A glutamate in a loop, with a lysine directly beside it, marked the site studied here on an HTH gntR-type domain-containing protein. The site extended from that loop onto helices bearing charged and aromatic side chains, and the binder was an antibody Fv.

Target sequence: MSFDFLPDKPIYQQLIDRITGDLIRGALQPGEKLPSVREYAVEAGVNANTMQRVYKELEGMGITETKRGQGTFVTENAERLGQLREEKKAQLIDDFIRNIEALGFTEEEIAESMTRRRQP

Starting antibody: VH: QVQLVQSGAEVKKPGASVKVSCKASGYTFTDFAIHWVRQAPGQGLEWMGYINPKSGFTKYNEKFRGKATMTSDTSASTAYMELSSLRSDDTAVYYCARRGAGFASLAYWGQGTTVTVSS VL: DIVMTQSPSTLSASVGDRVTITCKASQDISNYLAWYQQKPGKAPKLLISDASSLQSGVPSRFSGSGSGTEFTLTISSLQPDDFATYFCQQVYTPPLTFGQGTKLEIK

The predicted pose of the binder on its target:
Amino acid sequence: MSFDFLPDKPIYQQLIDRITGDLIRGALQPGEKLPSVREYAVEAGVNANTMQRVYKELEGMGITETKRGQGTFVTENAERLGQLREEKKAQLIDDFIRNIEALGFTEEEIAESMTRRRQP
Amino acid sequence: QVQLVQSGAEVKKPGASVKVSCKASGYTFTDFAIHWVRQAPGQGLEWMGYINPKSGFTKYNEKFRGKATMTSDTSASTAYMELSSLRSDDTAVYYCARRGAGFASLAYWGQGTTVTVSS
Amino acid sequence: DIVMTQSPSTLSASVGDRVTITCKASQDISNYLAWYQQKPGKAPKLLISDASSLQSGVPSRFSGSGSGTEFTLTISSLQPDDFATYFCQQVYTPPLTFGQGTKLEIK
């Protein structure tokens, strides 16, 4: 088993999050070739249909492009990749704020704490 | 069969430059980034950075910013790394490498280029 | 930068021994961990990707495990060909840092 998937989230979503994370962190570069559906399905320990869904969804998100006879590549669209980065950042902030408010902290209180973290 | 063939050993004096080449074959050169890794004598491996041959984009380990310059020539399927203002502590073996079909692990390595800097 | 710390730095062992090399990451890197073998005068050879995925042509006595911050490389029955230096590398985020290496020597 190459990958350890969490049971509380669909496998295809975890794979999408993995690939998008690789792009955001810079481990995977714009224009680079992705493994074939078959190759990555073997590496991840999932069936080909699951990986086909992952690749279809990434392409629908505008993150990858399939070039006939050559394979699937990370998009070179810098504007779309910048949007992806901002979307993920916004999602994480929203999730964080919801969690903090559920515990009774105010956004102002947290913003002050964040400012203190940046000071020497 | 993926193959990375590097240029031969170099002996340089302090203050000089050197340009190491890495010629790729057995795959479409622009499909994968070329990584550079250094190994000083008797020491471990240090990741220096990569170049994306398709776009020319580079990512450097900050330790080597200003020291190393990575370029490529897609028509020759060749990546280059130039080291400037050489010092004796730049003496090392320099490897080029490419990831495998999976992500990020370096499956294919050049044979290494020994750069010796001595006064 | 993610610091990768290997232990031990040097390991003396005999043919037939079971050996374990540990690699610790300074932050959670999921399974983004590779293991390499390097013999003197040679380029590193990739043994294991994704913390546990054995590369084609690598003997089955090699295995990797771990996730998050702590990883191990195990050789179940040491052979003469296995005396080398071993490196881990995190491939999670640049700079793609290596551990300092573990030299496996014949006892």

All structures and binding outcomes below were computed, with no laboratory measurement behind them. Heavy- and light-chain residues carry the prefixes H: and L:, and target residues carry none. Numbering is sequential along each chain, not by an antibody scheme. Each design was compared with the parent sequence, the best found up to that point.

In the starting model, the heavy chain followed the target loop from G26 to P35, which includes that glutamate, E32. The light chain lay against the N-terminus and the helical residues R18, D22 and R25.

## Design 1: H:31 and L:94

The first design combined D to Q at position H:31 with P to R at position L:94. The aspartate had rested against K33 and F73, sharing a backbone hydrogen bond with K33, while the proline had touched G26.

Computed binding went down sharply, and the parent sequence stayed. The model could not place the variant reliably, so neither replacement could be singled out.

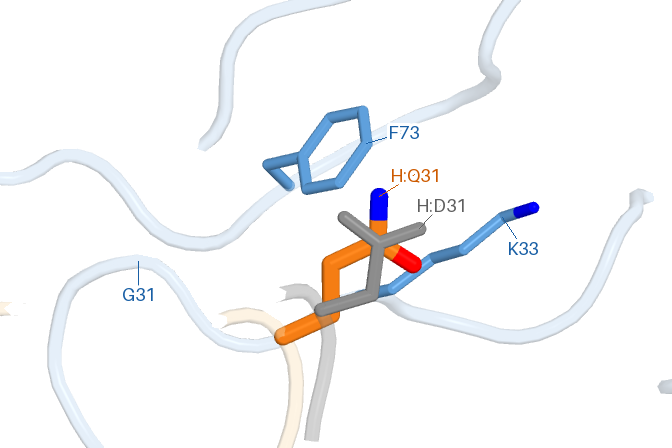
D to Q at position H:31, with the old side chain in gray, the new one in orange, and target residues G31, K33 and F73 in blue. In every panel, a dashed line is a polar contact in that particular model; some don't hold up in repeat predictions, and the text doesn't count them.

## Design 2: H:54

In CDR-H2, the replacement was K to W at position H:54. The lysine had hydrogen-bonded to the G31 backbone and lain against G31 and E76, close to the like-charged K67.

The calculation strongly disfavored this design, which was dropped. No dependable bound structure emerged. Perhaps the slender lysine and its hydrogen bond were worth more than relief from the nearby positive charge.

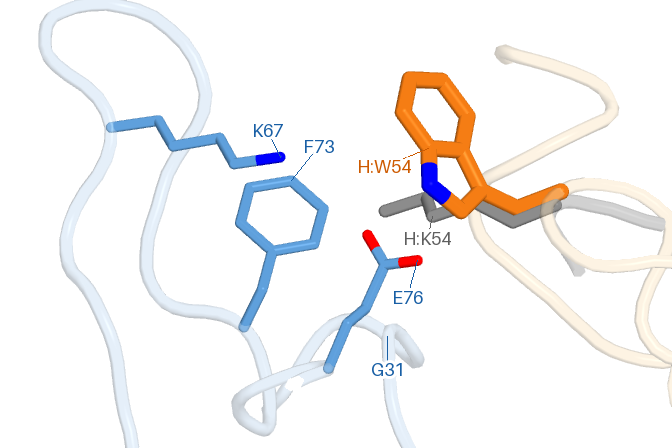
K to W at position H:54, overlaid on the parent's pose beside G31, K67, F73 and E76.

## Design 3: H:32

Next came F to Y at position H:32, in CDR-H1, where phenylalanine had only grazed E32 and K33.

This design ranked better and became the parent sequence. The tyrosine settled against K33. Its added hydroxyl may have suited these charged surroundings while preserving a ring to lie along the lysine.

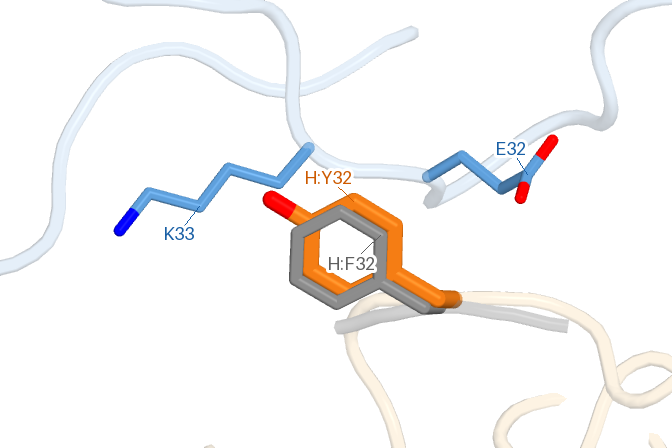
F to Y at position H:32, with target residues E32 and K33.

## Design 4: H:33 and L:31

A to R at position H:33 was paired with N to E at position L:31. The alanine's backbone had hydrogen-bonded to E32, and the asparagine to R18.

The pair was predicted to bind far more weakly and was discarded. Both new charges looked complementary to their target neighbors, but a salt bridge also needs room and suitable geometry. Without a trustworthy pose, the cause remained open.

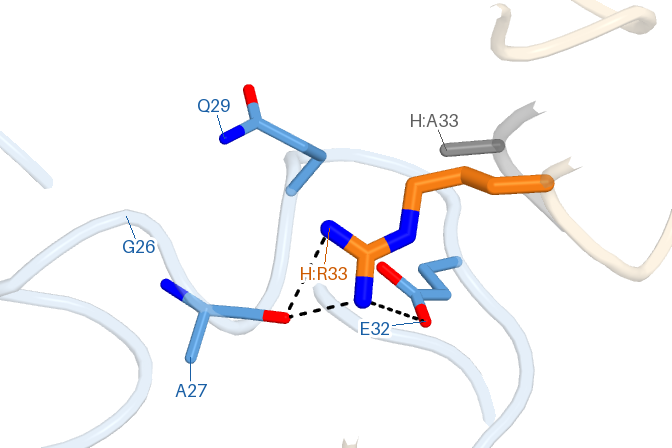
A to R at position H:33, near G26, A27, Q29 and E32.

## Design 5: H:99

R to T at position H:99 altered a CDR-H3 residue that had formed a salt bridge with E32 and a hydrogen bond to the K33 backbone.

The design ranked far worse, leaving arginine in place. Its binding geometry was uncertain, but short, neutral threonine probably could neither reach the loop nor balance the charge of E32.

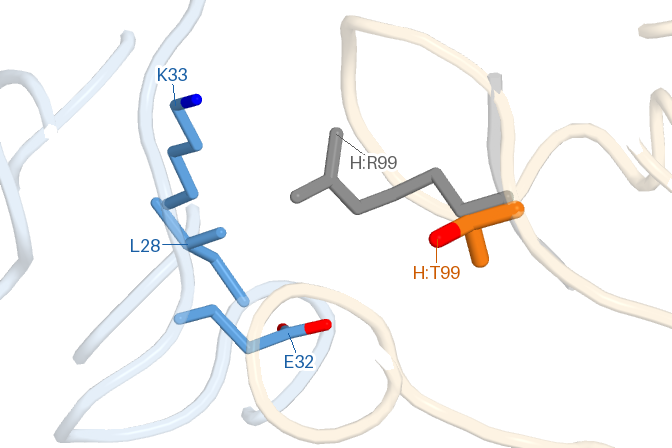
R to T at position H:99, superimposed on the parent's pose with L28, E32 and K33.

## Design 6: L:92 and L:96

CDR-L3 received Y to F at position L:92 and L to F at position L:96. The tyrosine had leaned on R25 and hydrogen-bonded to it through its own backbone; the leucine had made no lasting target contact.

Computed binding went up, and both replacements were carried forward. L:F92 kept the R25 contacts and L:F96 reached A27, although H:F103 lost touch with I19. The larger ring may have filled space beside A27, but neither replacement was tested alone.

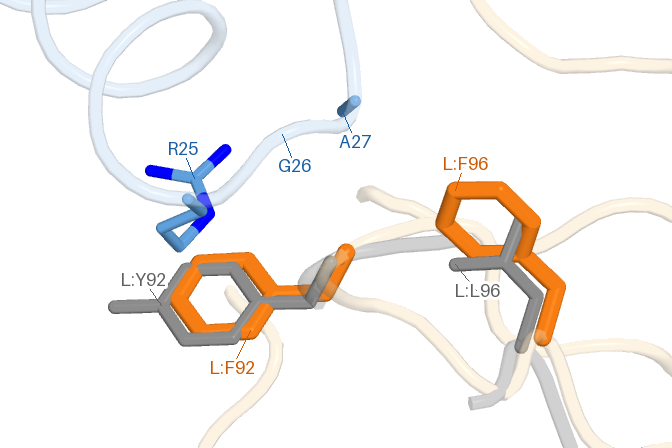
Y to F at position L:92 and L to F at position L:96, with R25, G26 and A27.

## Design 7: H:101 and H:103

This design joined A to P at position H:101 with F to R at position H:103. The alanine had brushed P35 and E39, and the phenylalanine had rested on Y40.

By the model, it was far less likely to bind, and it was set aside. The proline just skimmed P35, while the arginine traded Y40 for a salt bridge with E43. Elsewhere, CDR-H2 lost contacts with Q29 and G31. This design alone could not separate a stiffer loop from a missing ring.

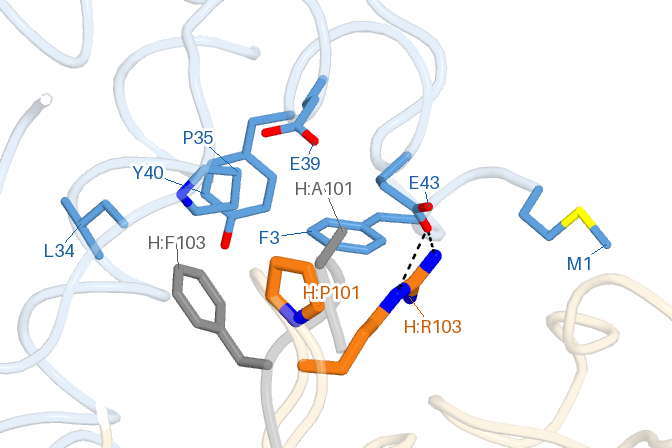
A to P at position H:101 and F to R at position H:103, near P35, E39, Y40 and E43.

## Design 8: H:103

F to R at position H:103 was then made by itself, again replacing the ring that lay on Y40.

Computed binding fell steeply, so phenylalanine stayed. Arginine again paired with E43, but H:Y32 left K33, and the hydrogen bonds from H:A33 to E32 and H:Y50 to Q29 disappeared. This replacement was thus sufficient for a large predicted loss, probably because a salt bridge could not make up for nonpolar packing.

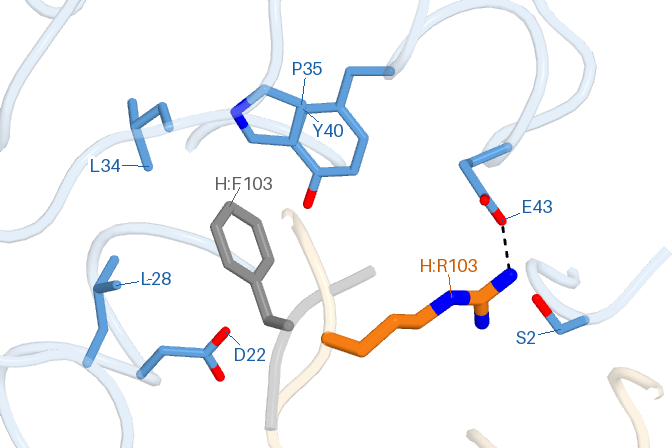
F to R at position H:103, among L28, L34, P35, Y40 and E43.

## Design 9: H:104

A to V at position H:104 enlarged a residue with no persistent target contact.

The ranking hardly moved, and the parent sequence was retained. Valine touched A27, while L:D50 drew away from E43. The small added contact apparently offered little.

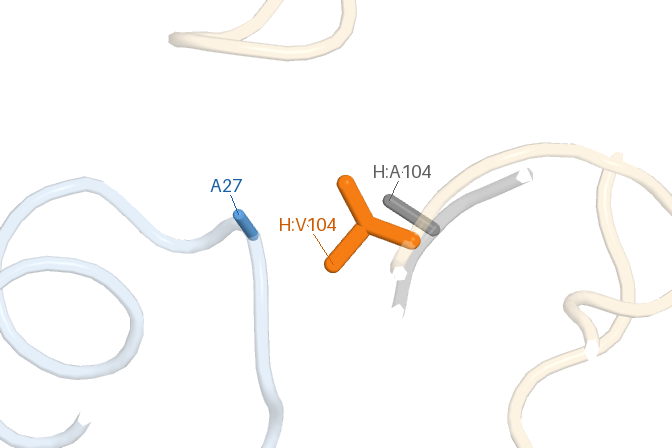
A to V at position H:104, beside target residue A27.

## Design 10: H:54

K to G at position H:54 removed the side chain that had hydrogen-bonded to G31 and touched E76, near K67.

This design was heavily disfavored by the calculation and was not kept. Glycine made no stable contact, H:Y32 lost K33, and L:Y32 shifted its packing from D22 to R25. Since both tryptophan and glycine fared badly, lysine's particular reach and hydrogen bonding likely mattered.

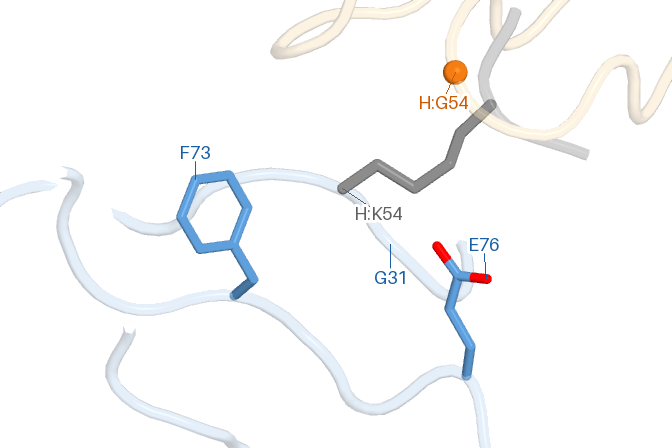
K to G at position H:54, with G31, F73 and E76.

## Design 11: L:50

CDR-L2 received D to S at position L:50. The aspartate, paired with R18 in the starting model, by now lay against F3 and the similarly charged E43.

The variant was predicted to bind more tightly and took over as the parent sequence. Serine hydrogen-bonded to E43, plausibly turning repulsion between two carboxylates into a favorable polar contact.

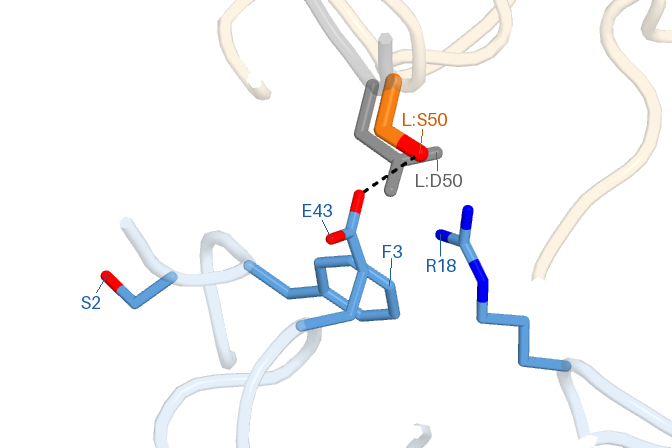
D to S at position L:50, near S2, F3, R18 and E43.

## Design 12: H:101

A to G at position H:101 trimmed a residue in only faint contact with L34 and P35.

Computed binding was essentially unchanged, and alanine remained. Glycine skimmed the same residues and E39, suggesting that the methyl group had contributed little.

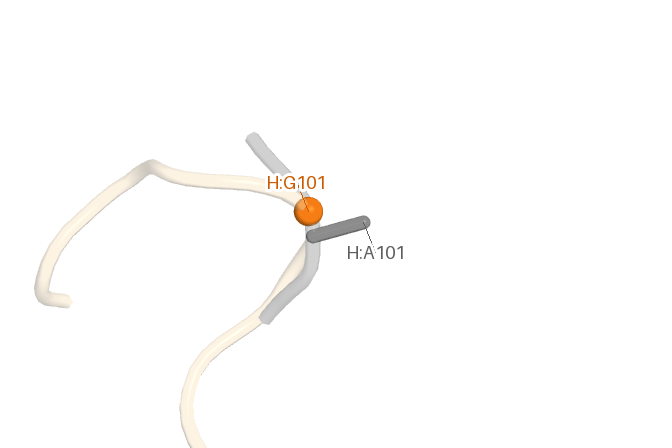
A to G at position H:101, with no target residue near enough to be drawn.

## Design 13: H:103 and L:92

F to L at position H:103 accompanied F to W at position L:92. The heavy-chain ring had touched P35, Y40 and E43; the light-chain residue had held R25 by packing and a backbone hydrogen bond.

The design ranked about level with the parent sequence, which stood. Leucine nestled among L28, L34, P35 and Y40, and tryptophan preserved the R25 contacts. L:T93 gained a hydrogen bond to the R25 backbone as L:Y32 lost its own to that residue. Both positions seemed to accept another hydrophobic side chain, though opposing effects could have canceled.

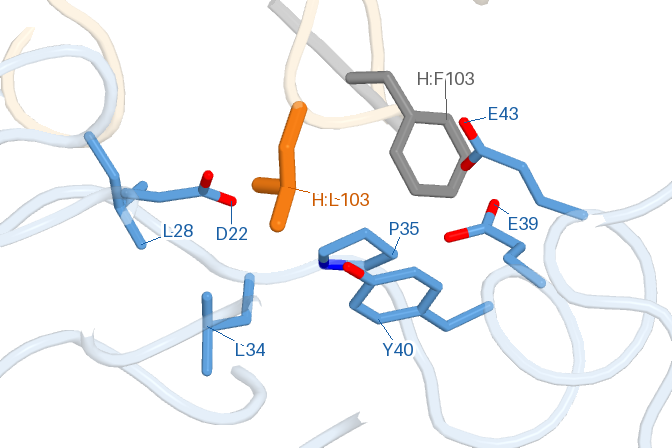
F to L at position H:103, surrounded by L28, L34, P35 and Y40.

## Design 14: H:31 and L:30

D to T at position H:31 came with S to E at position L:30. The aspartate had contacted K33 and F73, and the serine had scarcely reached R18.

The calculation disfavored the pair, and neither was adopted. Threonine kept F73 and the backbone hydrogen bond to K33, but no longer packed against that lysine. Salt bridges formed from L:E30 to R18 and H:K54 to E76, yet H:K54 released G31 and H:F57 left Q29. The lost loop contacts may have outweighed the new charge pairs, though the responsible replacement was not isolated.

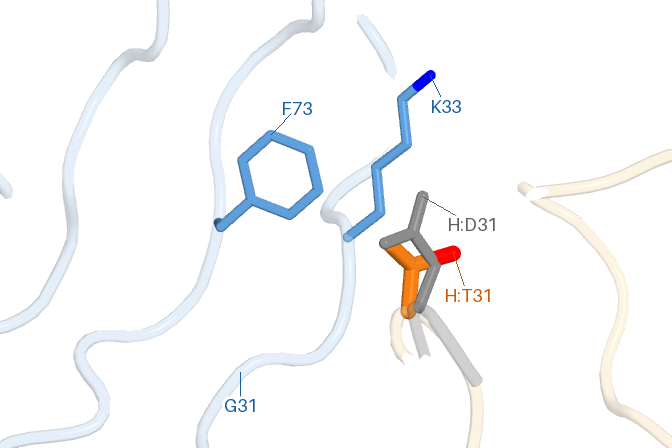
D to T at position H:31, beside G31, K33 and F73.

## What the predictions favored

The best sequence overall was that of design 11: VH: QVQLVQSGAEVKKPGASVKVSCKASGYTFTDYAIHWVRQAPGQGLEWMGYINPKSGFTKYNEKFRGKATMTSDTSASTAYMELSSLRSDDTAVYYCARRGAGFASLAYWGQGTTVTVSS VL: DIVMTQSPSTLSASVGDRVTITCKASQDISNYLAWYQQKPGKAPKLLISSASSLQSGVPSRFSGSGSGTEFTLTISSLQPDDFATYFCQQVFTPPFTFGQGTKLEIK

It carried F to Y at position H:32, D to S at position L:50, Y to F at position L:92 and L to F at position L:96. It ranked far better than the start, with a confidently predicted interface.

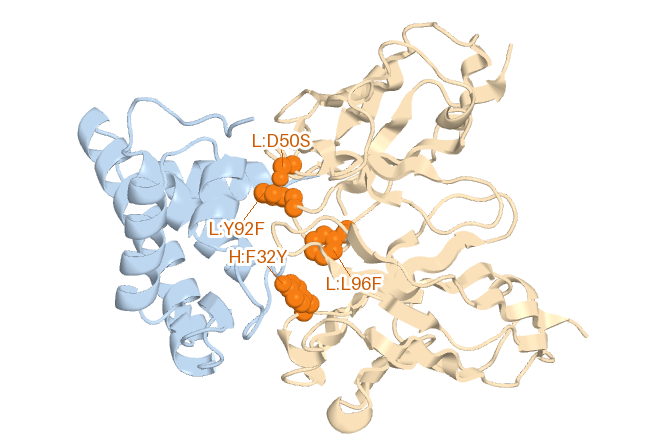
The final complex, with the target in pale blue, the binder in pale orange, and side chains that differ from the start as orange spheres.

Along the target loop, the predictions favored arginine at H:99 for E32, lysine at H:54 for G31, and tyrosine at H:32 against K33. They preferred a hydrophobic side chain at H:103, by P35 and Y40, and a small neutral hydrogen-bond donor at L:50, facing E43. Aromatic residues at L:92 and L:96, over R25 and A27, were favored as a pair, while small changes at H:101 and H:104 made little difference.

The things to avoid, by the model, were an acid beside E43, arginine in place of the nonpolar contact at H:103, and new salt bridges that came with a loss of contacts along the loop from Q29 to K33.